The target is a CarD family transcriptional regulator from Eubacteriales, possibly shown as one domain of the full protein.

Target sequence: MWSERSNSMFQIGQTVLYGMEGVCTIEERKKMKVGHTRASYYVLRPVFRPHSTIFVPEDNAHLLSKMRPVLSKEEILQILQEAPLEELVWIEDANERKLEYQKILIGGERLWLLRLIRTLYLRREQLQRGGKHLRTGDEQMLRDAEKLLNDEFALVLNIAQHEVPEYIRSRIELSA

Starting design, a nanobody, numbered straight along the chain as shown: EVQLVESGGGLVQAGGSLRLSCVASGITYNLDYMAWYRQPPGNERDWVATILGGVTTYADSVKGRFTVSRDNAKNTLYLQMNSLEPEDTATYYCWDQSRKIWGQGTLVTVSS

In silico complex, binder last:
Amino acid sequence: MWSERSNSMFQIGQTVLYGMEGVCTIEERKKMKVGHTRASYYVLRPVFRPHSTIFVPEDNAHLLSKMRPVLSKEEILQILQEAPLEELVWIEDANERKLEYQKILIGGERLWLLRLIRTLYLRREQLQRGGKHLRTGDEQMLRDAEKLLNDEFALVLNIAQHEVPEYIRSRIELSA
Amino acid sequence: EVQLVESGGGLVQAGGSLRLSCVASGITYNLDYMAWYRQPPGNERDWVATILGGVTTYADSVKGRFTVSRDNAKNTLYLQMNSLEPEDTATYYCWDQSRKIWGQGTLVTVSS
């Protein structure tokens, strides 16, 4: 689990997953004057949106808890071996479901992100057999979760983003 | 275990070029997440460039002048340095971000 000391050791040049911003490179640590005091920030550059800039205060533990190192290839393979076919418990109230699933999107736990994707994907398939569709909010959540996972996995595995779903499927079938 | 050995440093005049090599021990092609850092005399290590997968990123001070590449068959990471300036004088280190391993460093001196 995350520790306060581990977060203080993020290096400039490191690639991290930062909440829903996705994979970013830490380009600098910048001291900026805010009023009469100087505050220190990590300056993040989204790898796939390089014209955007994100500032994360070094002394804000809540925001720092959203920063996670990218996974190694070995860690990705381990997660795919352990990726259970277990779905998340379906929450019937759409507003409650949105709030709970948003925690997964910003939390940086990739196993939970995989479970979320699987849950929403299977629900979409089930609804389509009955001639129905996911609610718009659930569909957007699926797209957001897929983008976060696919961007990181594509980057770390050095494959195209569109190749990630088949890579995942093949590894899960092999680990059966 | 994995060890990183840099080479290719030396003395060069401003405007010149050098190519640094970082050779990883073993047969691993796990050079997919690597970085270059440099330590100017009397200063802390500064980030130079990161490679992760097929994506490279660079510090602003070296963009357009430095290029990272790798040859997985030789377990070697490269840093091509062009248009060198005296401010590029430093010991250059490669860094394996996955294993948290530094190389020994190679000195680059750029004379004016």

The interfaces here are predicted, and the changes in binding are scored on them by a computational model; nothing has been measured.

## Candidate 1: threonine 28 to aspartate

The change swaps threonine 28 to aspartate in CDR1 of the binder. Thr28 has no lasting contact with the target, so a small polar side chain gives way to a negatively charged one at the margin of the interface.

Predicted affinity decreases, and the starting design remains the working design. The model no longer settles on a pose it trusts. Since Thr28 touches nothing to begin with, the contacts don't explain the loss.

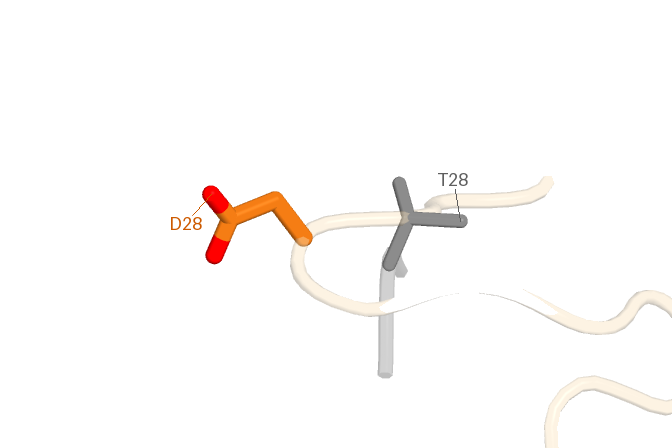
Threonine 28 to aspartate laid onto the earlier design's pose, old side chain gray and new one orange; target residues are blue in these close-ups, but none is near enough to be drawn here. Here and below, any dashes link polar atoms that lie close in one sampled model; the text follows the consensus of the predictions, so the two can differ.

## Candidate 2: leucine 52 to methionine

Leu52 sits in CDR2 and rests against Thr15 and Leu155 of the target. Changing leucine 52 to methionine keeps the side chain nonpolar but replaces a compact, branched shape with a longer, flexible one.

The change is expected to hurt binding badly, and the working design is kept. No reliable pose emerges for Met52. Because both side chains are nonpolar, the likelier culprit is shape: the contact seems to suit leucine's compact branching.

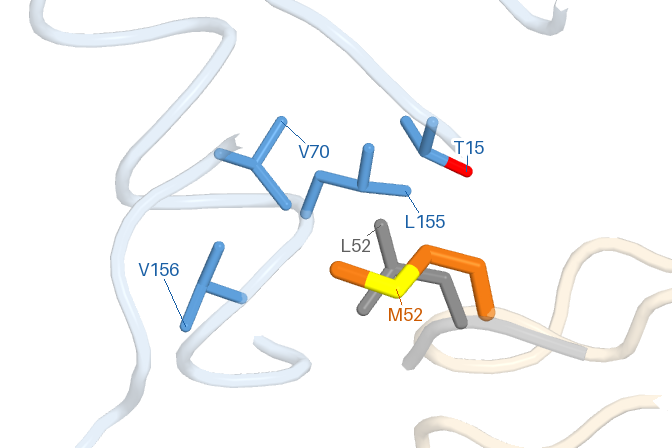
Leucine 52 to methionine, with target residues Thr15, Val70, Leu155 and Val156.

## Candidate 3: tyrosine 33 to asparagine, lysine 100 to asparagine

Two changes arrive together. In CDR1, tyrosine 33 to asparagine replaces a large aromatic ring whose side chain hydrogen-bonds to the backbone of the target's Thr15 and lies against Thr15 and Val70. In CDR3, lysine 100 to asparagine removes a positive charge that has no lasting contact with the target.

The model rates this candidate more likely to bind, and it becomes the working design. Asn33 now hydrogen-bonds to Thr15 itself, while Asn100 still touches nothing. Around them, Leu52 reaches Val70, Trp95 lies against Gln14, and the side chain of Gln97 hydrogen-bonds to the backbone of Thr15. A hydrogen bond from the backbone of Gly54 to Asn158 is lost. Possibly the smaller Asn33 makes room for its neighbours, but the two changes are not separated, so neither can claim the gain.

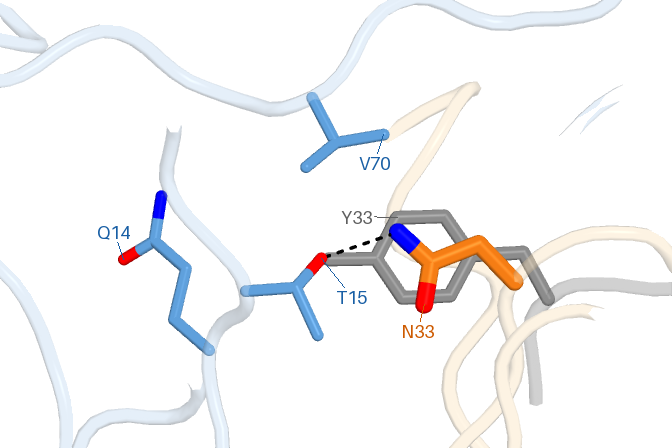
Tyrosine 33 to asparagine, with target residues Gln14, Thr15 and Val70.

## Candidate 4: tryptophan 95 to histidine, glutamine 97 to leucine

Both changes fall in CDR3. Trp95 lies against Gln11 and Gln14 of the target. The side chain of Gln97 hydrogen-bonds to the backbone of Gly13 and Thr15 and also rests on Gln14. Tryptophan 95 to histidine trades a large aromatic side chain for a smaller, more polar one; glutamine 97 to leucine trades a polar one for a nonpolar one.

Computed binding goes down sharply, so the working design stands. The binder takes up a different pose, in which His95 has no lasting contact and Leu97 lies against the target's Val34. Leucine's side chain cannot hydrogen-bond, which may be part of the problem, though the pair does not show how much each change costs.

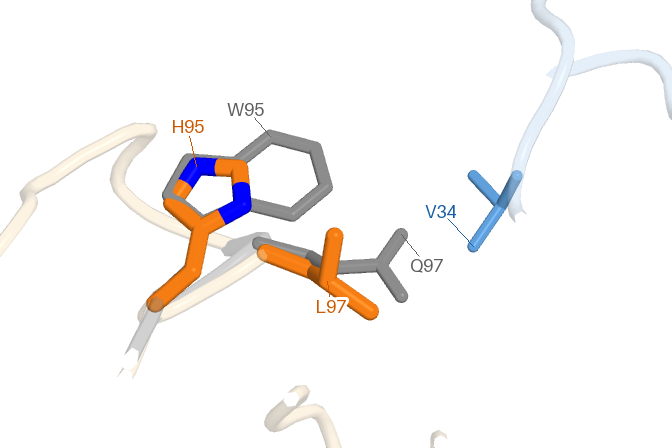
Tryptophan 95 to histidine and glutamine 97 to leucine, with the old binder laid onto the new pose and target residue Val34 drawn.

## Candidate 5: aspartate 32 to proline

Asp32, in CDR1, has mixed relations with the target. Its side chain hydrogen-bonds to the backbone of Lys73 and rests on Val156, yet its negative charge sits close to another, that of Glu74. Changing aspartate 32 to proline removes both the charge and the side chain's ability to hydrogen-bond.

Predicted affinity increases, and the change is carried forward. Pro32 keeps the contact with Val156, while the hydrogen bond to Lys73 is gone, as is the one from Gln97 to the backbone of Gly13. Relief from the like charge of Glu74 may outweigh those losses.

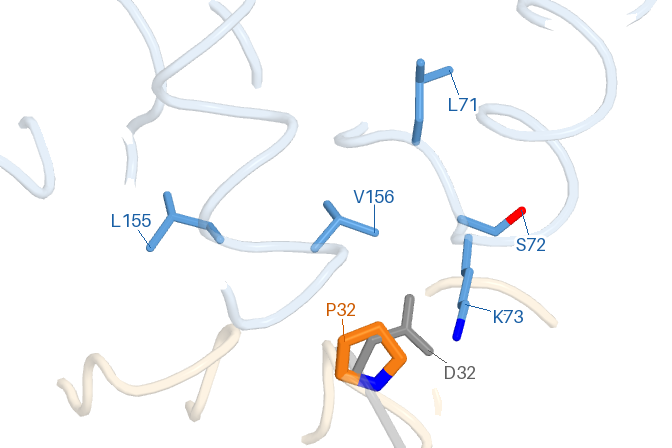
Aspartate 32 to proline, with target residues Leu71, Ser72, Lys73, Leu155 and Val156.

## Candidate 6: glutamine 97 to histidine

In the current working design, the side chain of Gln97 hydrogen-bonds both to the backbone of Thr15 and to the side chain of that same target residue, and it lies against Gln14. Glutamine 97 to histidine keeps a polar group but puts it on an aromatic ring.

The change is predicted to destabilize the complex, and it is not adopted. His97 still hydrogen-bonds to the backbone of Thr15 and touches Gln14, and it adds contact with Pro69. What goes missing is the second hydrogen bond to Thr15, which probably accounts for some of the drop.

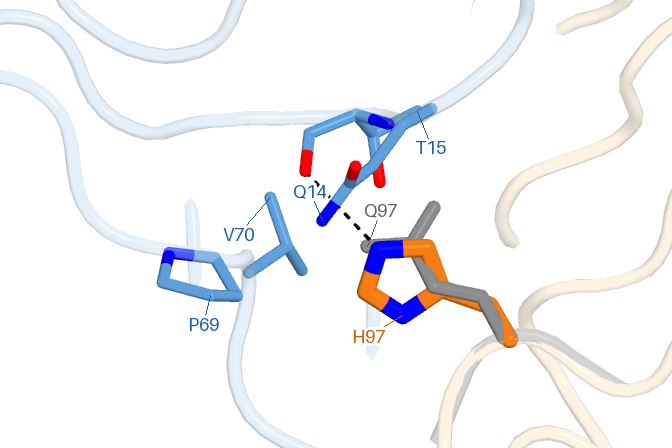
Glutamine 97 to histidine, with target residues Gln14, Thr15, Pro69 and Val70.

## Candidate 7: serine 98 to lysine, arginine 99 to threonine

These neighbours in CDR3 change together. Ser98 rests on the target's Ser72, and Arg99 forms a salt bridge with Glu74. Serine 98 to lysine brings in a long, positively charged side chain; arginine 99 to threonine takes a positive charge away.

By the model, this candidate is far less likely to bind, and the working design is unchanged. Neither new residue can be placed with confidence. Thr99 is uncharged and cannot form the salt bridge with Glu74, a plausible source of trouble, but Lys98 may contribute too.

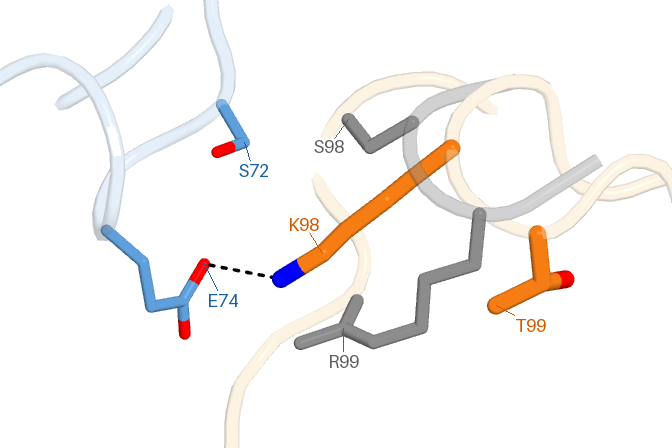
Serine 98 to lysine and arginine 99 to threonine, with target residues Ser72 and Glu74.

## Candidate 8: glycine 53 to asparagine

Gly53 is in CDR2, where it only grazes Leu155 and Asn158 of the target. Glycine 53 to asparagine puts a polar side chain where there was none.

Predicted affinity decreases, so glycine stays. On paper the contacts improve: the side chain of Asn53 hydrogen-bonds to the backbone of Leu155 and Val156 and lies against Leu155 and Asn158. The contacts therefore don't explain the result, and they show that added hydrogen bonds need not mean better predicted binding.

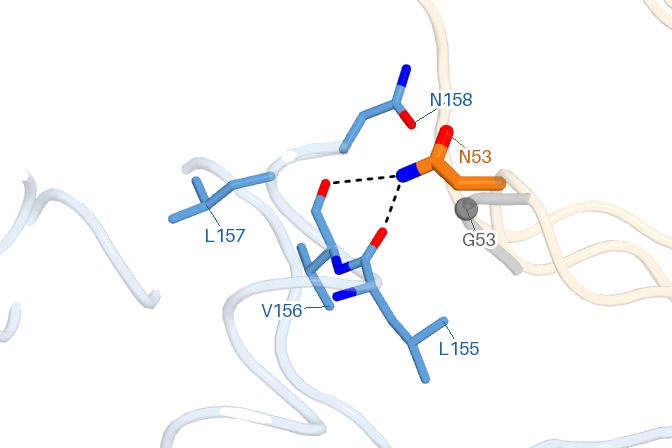
Glycine 53 to asparagine, with target residues Leu155, Val156, Leu157 and Asn158.

## Candidate 9: threonine 57 to tyrosine

Thr57, toward the end of CDR2, lies against Thr25 and Glu27 on a strand of the target. Threonine 57 to tyrosine replaces a small side chain with a large aromatic one.

The complex is predicted to be strongly destabilized, and the change is dropped. The model finds no dependable pose for Tyr57. Sheer bulk is the likely reason, in a spot that threonine fills with a small side chain.

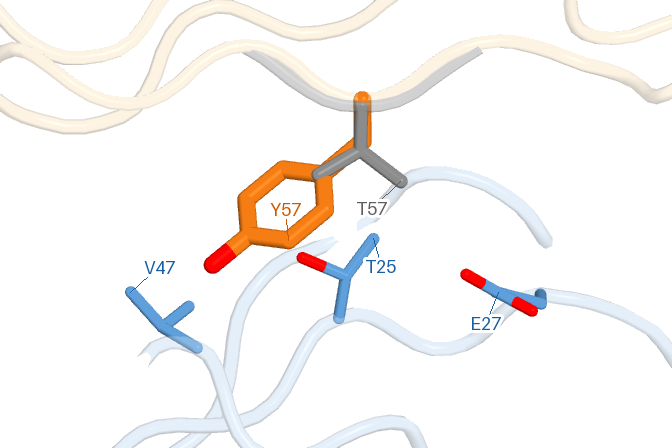
Threonine 57 to tyrosine laid onto the earlier design's pose, with target residues Thr25, Glu27 and Val47.

## Candidate 10: glutamine 97 to methionine

Gln97 is changed again, still with its two hydrogen bonds to Thr15, one to the backbone and one to the side chain, and its contact with Gln14. Glutamine 97 to methionine keeps a long, flexible side chain but makes it nonpolar.

Computed binding goes down by a wide margin, leaving the working design in place. The pose is not one the model trusts. Methionine is no real substitute for glutamine's hydrogen-bonding amide, which probably matters beside Thr15.

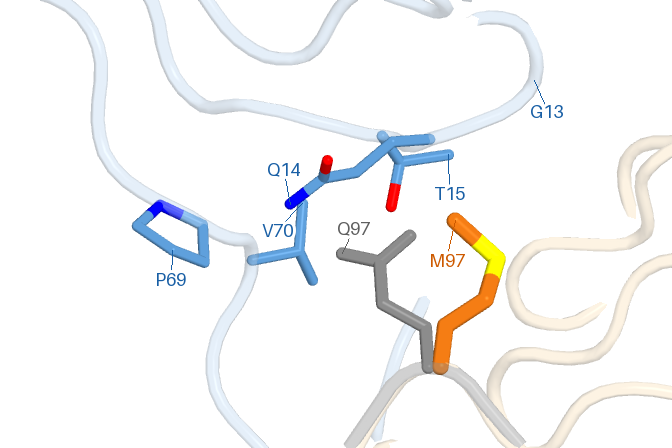
Glutamine 97 to methionine laid onto the earlier design's pose, with target residues Gly13, Gln14, Thr15, Pro69 and Val70.

## Candidate 11: leucine 52 to glutamine, arginine 99 to lysine

Leu52 now rests on Thr15, Val70 and Leu155 of the target, and Arg99 holds its salt bridge with Glu74. Leucine 52 to glutamine makes a nonpolar side chain polar, while arginine 99 to lysine exchanges one positive charge for another.

The pair is expected to hurt binding severely, and neither change is kept. Again no trustworthy pose appears. A polar amide is a poor match for Val70 and Leu155, which may explain much of the loss, but the effect of Lys99 cannot be separated out.

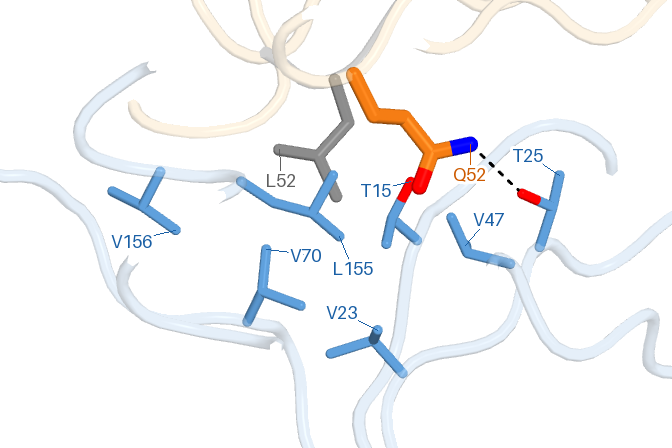
Leucine 52 to glutamine, with target residues Thr15, Val23, Thr25, Val47, Val70, Leu155 and Val156.

## Candidate 12: glycine 53 to methionine

Here Gly53, which makes only slight contact with Leu155 and Asn158, receives a long nonpolar side chain: glycine 53 to methionine.

The model puts this candidate far below the working design, which is retained. Met53 has no pose that can be relied on. The added bulk probably crowds a place where glycine has no side chain at all.

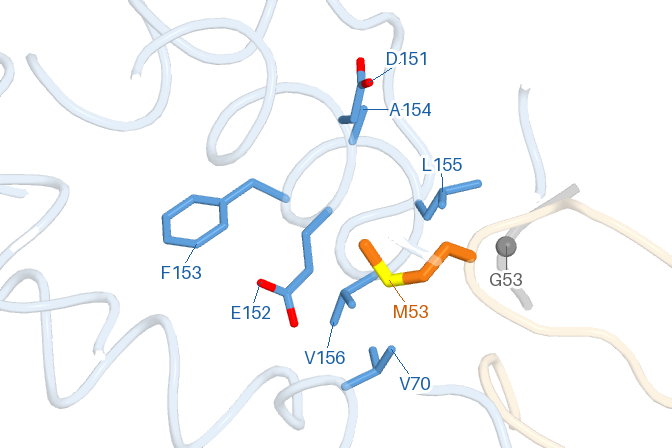
Glycine 53 to methionine laid onto the earlier design's pose, with target residues Val70, Asp151, Glu152, Phe153, Ala154, Leu155 and Val156.

## Candidate 13: glycine 53 to leucine

The same glycine is changed once more, this time from glycine 53 to leucine. The new side chain is nonpolar like methionine's but shorter and branched, and it too faces the neighbourhood of Leu155 and Asn158.

Predicted affinity drops heavily, and Gly53 is kept. The placement of Leu53 is uncertain. Crowding is again the simplest inference, since a more compact nonpolar side chain fares no better in kind.

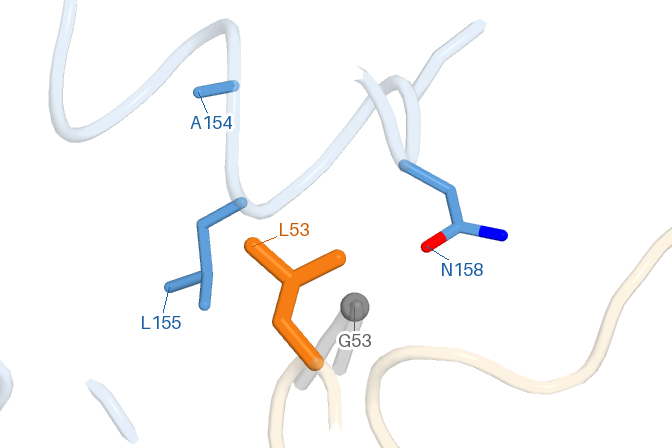
Glycine 53 to leucine, with target residues Ala154, Leu155 and Asn158.

## Candidate 14: threonine 57 to aspartate

Thr57 still lies against the target's Thr25 and Glu27. Threonine 57 to aspartate changes the size little but adds a negative charge.

The change is predicted to weaken the complex greatly, and threonine remains. There is no well-supported pose to inspect. Placing a negative charge near that of Glu27 is likely to be unfavourable.

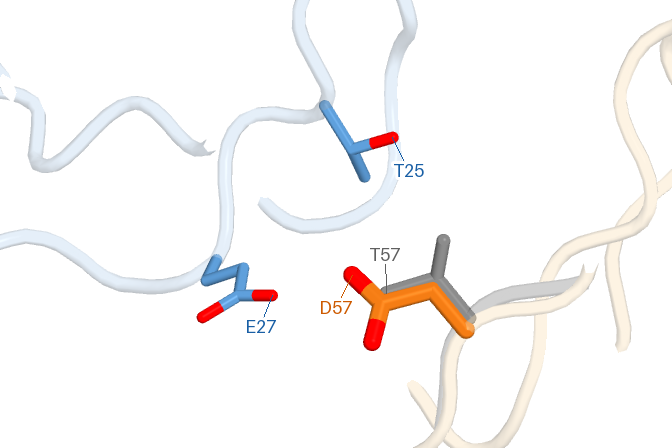
Threonine 57 to aspartate laid onto the earlier design's pose, with target residues Thr25 and Glu27.

## Candidate 15: threonine 50 to aspartate, threonine 57 to proline

Two CDR2 threonines change at once. The side chain of Thr50 hydrogen-bonds to the backbone of Gly13 in the target, and Thr57 touches Thr25 and Glu27. Threonine 50 to aspartate introduces a charge; threonine 57 to proline introduces a rigid, nonpolar residue.

Binding is much less likely, by the model, and the working design carries on. With no firm pose for either residue, the contacts cannot say which change does the harm. The new charge at 50 and the lost hydroxyl at 57 are both candidates for blame.

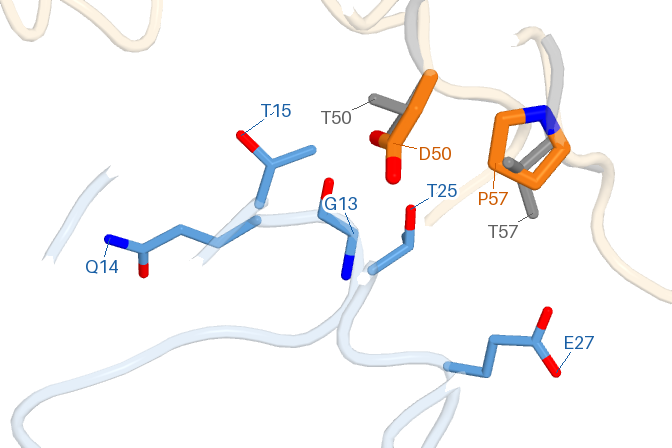
Threonine 50 to aspartate and threonine 57 to proline laid onto the earlier design's pose, with target residues Gly13, Gln14, Thr15, Thr25 and Glu27.

## Candidate 16: threonine 50 to asparagine

Thr50 is now changed alone. Threonine 50 to asparagine keeps a polar, uncharged side chain at the place that hydrogen-bonds to the backbone of Gly13, but a larger one.

Computed binding falls a long way, and the change is set aside. Asn50 retains the hydrogen bond and also lies against Gly13. Elsewhere, the binder's Arg45 and Trp102 come to rest on the target's Trp2, while Trp95 loses Gln14 and Gln97 loses its hydrogen bond to the Thr15 side chain. The extra size at 50 may disturb these CDR3 contacts.

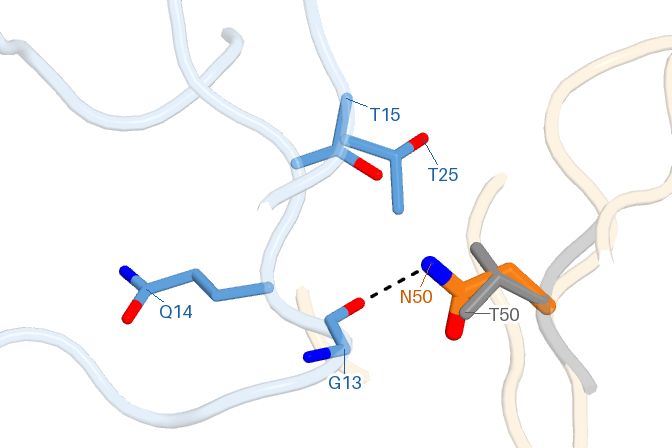
Threonine 50 to asparagine, with target residues Gly13, Gln14, Thr15 and Thr25.

## Candidate 17: threonine 28 to aspartate

The first change returns, now on a design that carries Pro32, Asn33 and Asn100. Thr28 still has no lasting contact with the target, and threonine 28 to aspartate again adds a negative charge in CDR1.

This time the change is predicted to stabilize the complex, and it joins the working design. Asp28 itself touches nothing. Nearby, Tyr29 gains contact with the target's Lys73, while Thr57 loses Glu27. The opposite result on the starting design suggests that the benefit depends on the changes made since; losing the negative charge of Asp32 may make a new one easier to accept.

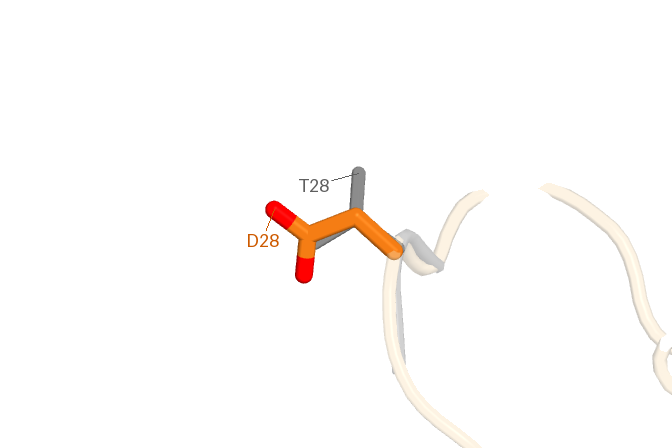
Threonine 28 to aspartate, with no target residue near enough to be drawn.

## Candidate 18: glycine 53 to asparagine

Another earlier change is repeated on the updated design. Gly53 still has only slight contact with Leu155 and Asn158, and glycine 53 to asparagine offers a polar side chain there.

Predicted affinity decreases, and the working design keeps its glycine. The side chain of Asn53 hydrogen-bonds to the backbone of Leu155 and Val156 and touches Asn158. In exchange, Tyr29 loses Lys73, Pro32 loses Val156, and Leu52 loses Thr15. These lost contacts may cost more than the new hydrogen bonds return.

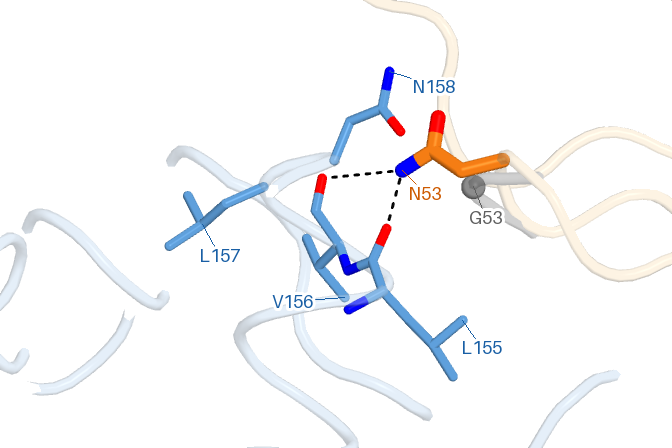
Glycine 53 to asparagine, with target residues Leu155, Val156, Leu157 and Asn158.

## The final design

The best design is candidate 17, which carries Asp28, Pro32, Asn33 and Asn100. Its predicted affinity is far higher than that of the starting design, and the model is confident of its interface.

Final design: EVQLVESGGGLVQAGGSLRLSCVASGIDYNLPNMAWYRQPPGNERDWVATILGGVTTYADSVKGRFTVSRDNAKNTLYLQMNSLEPEDTATYYCWDQSRNIWGQGTLVTVSS

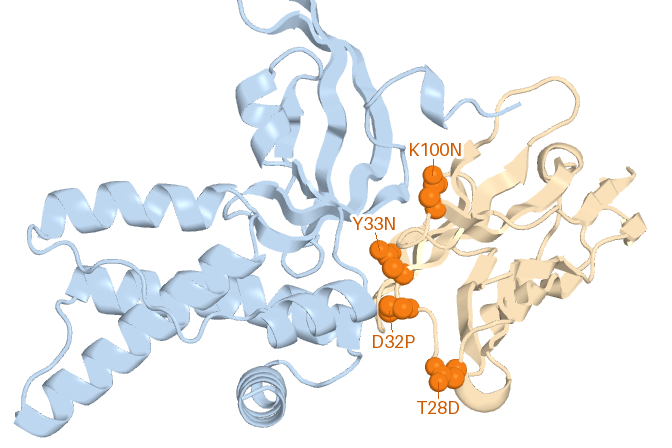
The whole final complex, target pale blue and binder pale orange, with the side chains that differ from the start shown as orange spheres.

## What this target wants from a binder

The predictions favor a CDR2 that fits closely. Position 52 calls for leucine against Thr15, Val70 and Leu155: methionine fails alone, and glutamine fails alongside another change. Position 50 favors threonine, whose side chain hydrogen-bonds to the backbone of Gly13; asparagine keeps that bond and still does much worse. Position 57 favors a small, uncharged side chain near Thr25, with both bulk and negative charge to be avoided. Position 53 favors glycine, since every side chain tried there lowers predicted binding, even one that adds hydrogen bonds.

In CDR3, glutamine at 97 suits the backbone of Gly13 and Thr15; histidine is a lesser substitute, and methionine a much poorer one. Trp95 lies against Gln11 and Gln14, but it was changed only together with Gln97, so its own weight is unknown. Arg99 offers a positive charge to Glu74. Both replacements there came with other changes, so the need for arginine is likely rather than shown.

In CDR1, the predictions favor an uncharged residue at 32, where proline touches Val156 and avoids the like charge of Glu74. Asparagine at 33 can hydrogen-bond to Thr15, though its gain came together with the change at 100. Aspartate at 28 helps only in the later design, so it is best tested in context. In the framework, Trp47 lies across Ile12, Gly13, Thr25 and Glu27, and Tyr37 hydrogen-bonds to the backbone of Ile12; neither was varied, so keeping them is a cautious choice rather than a tested one.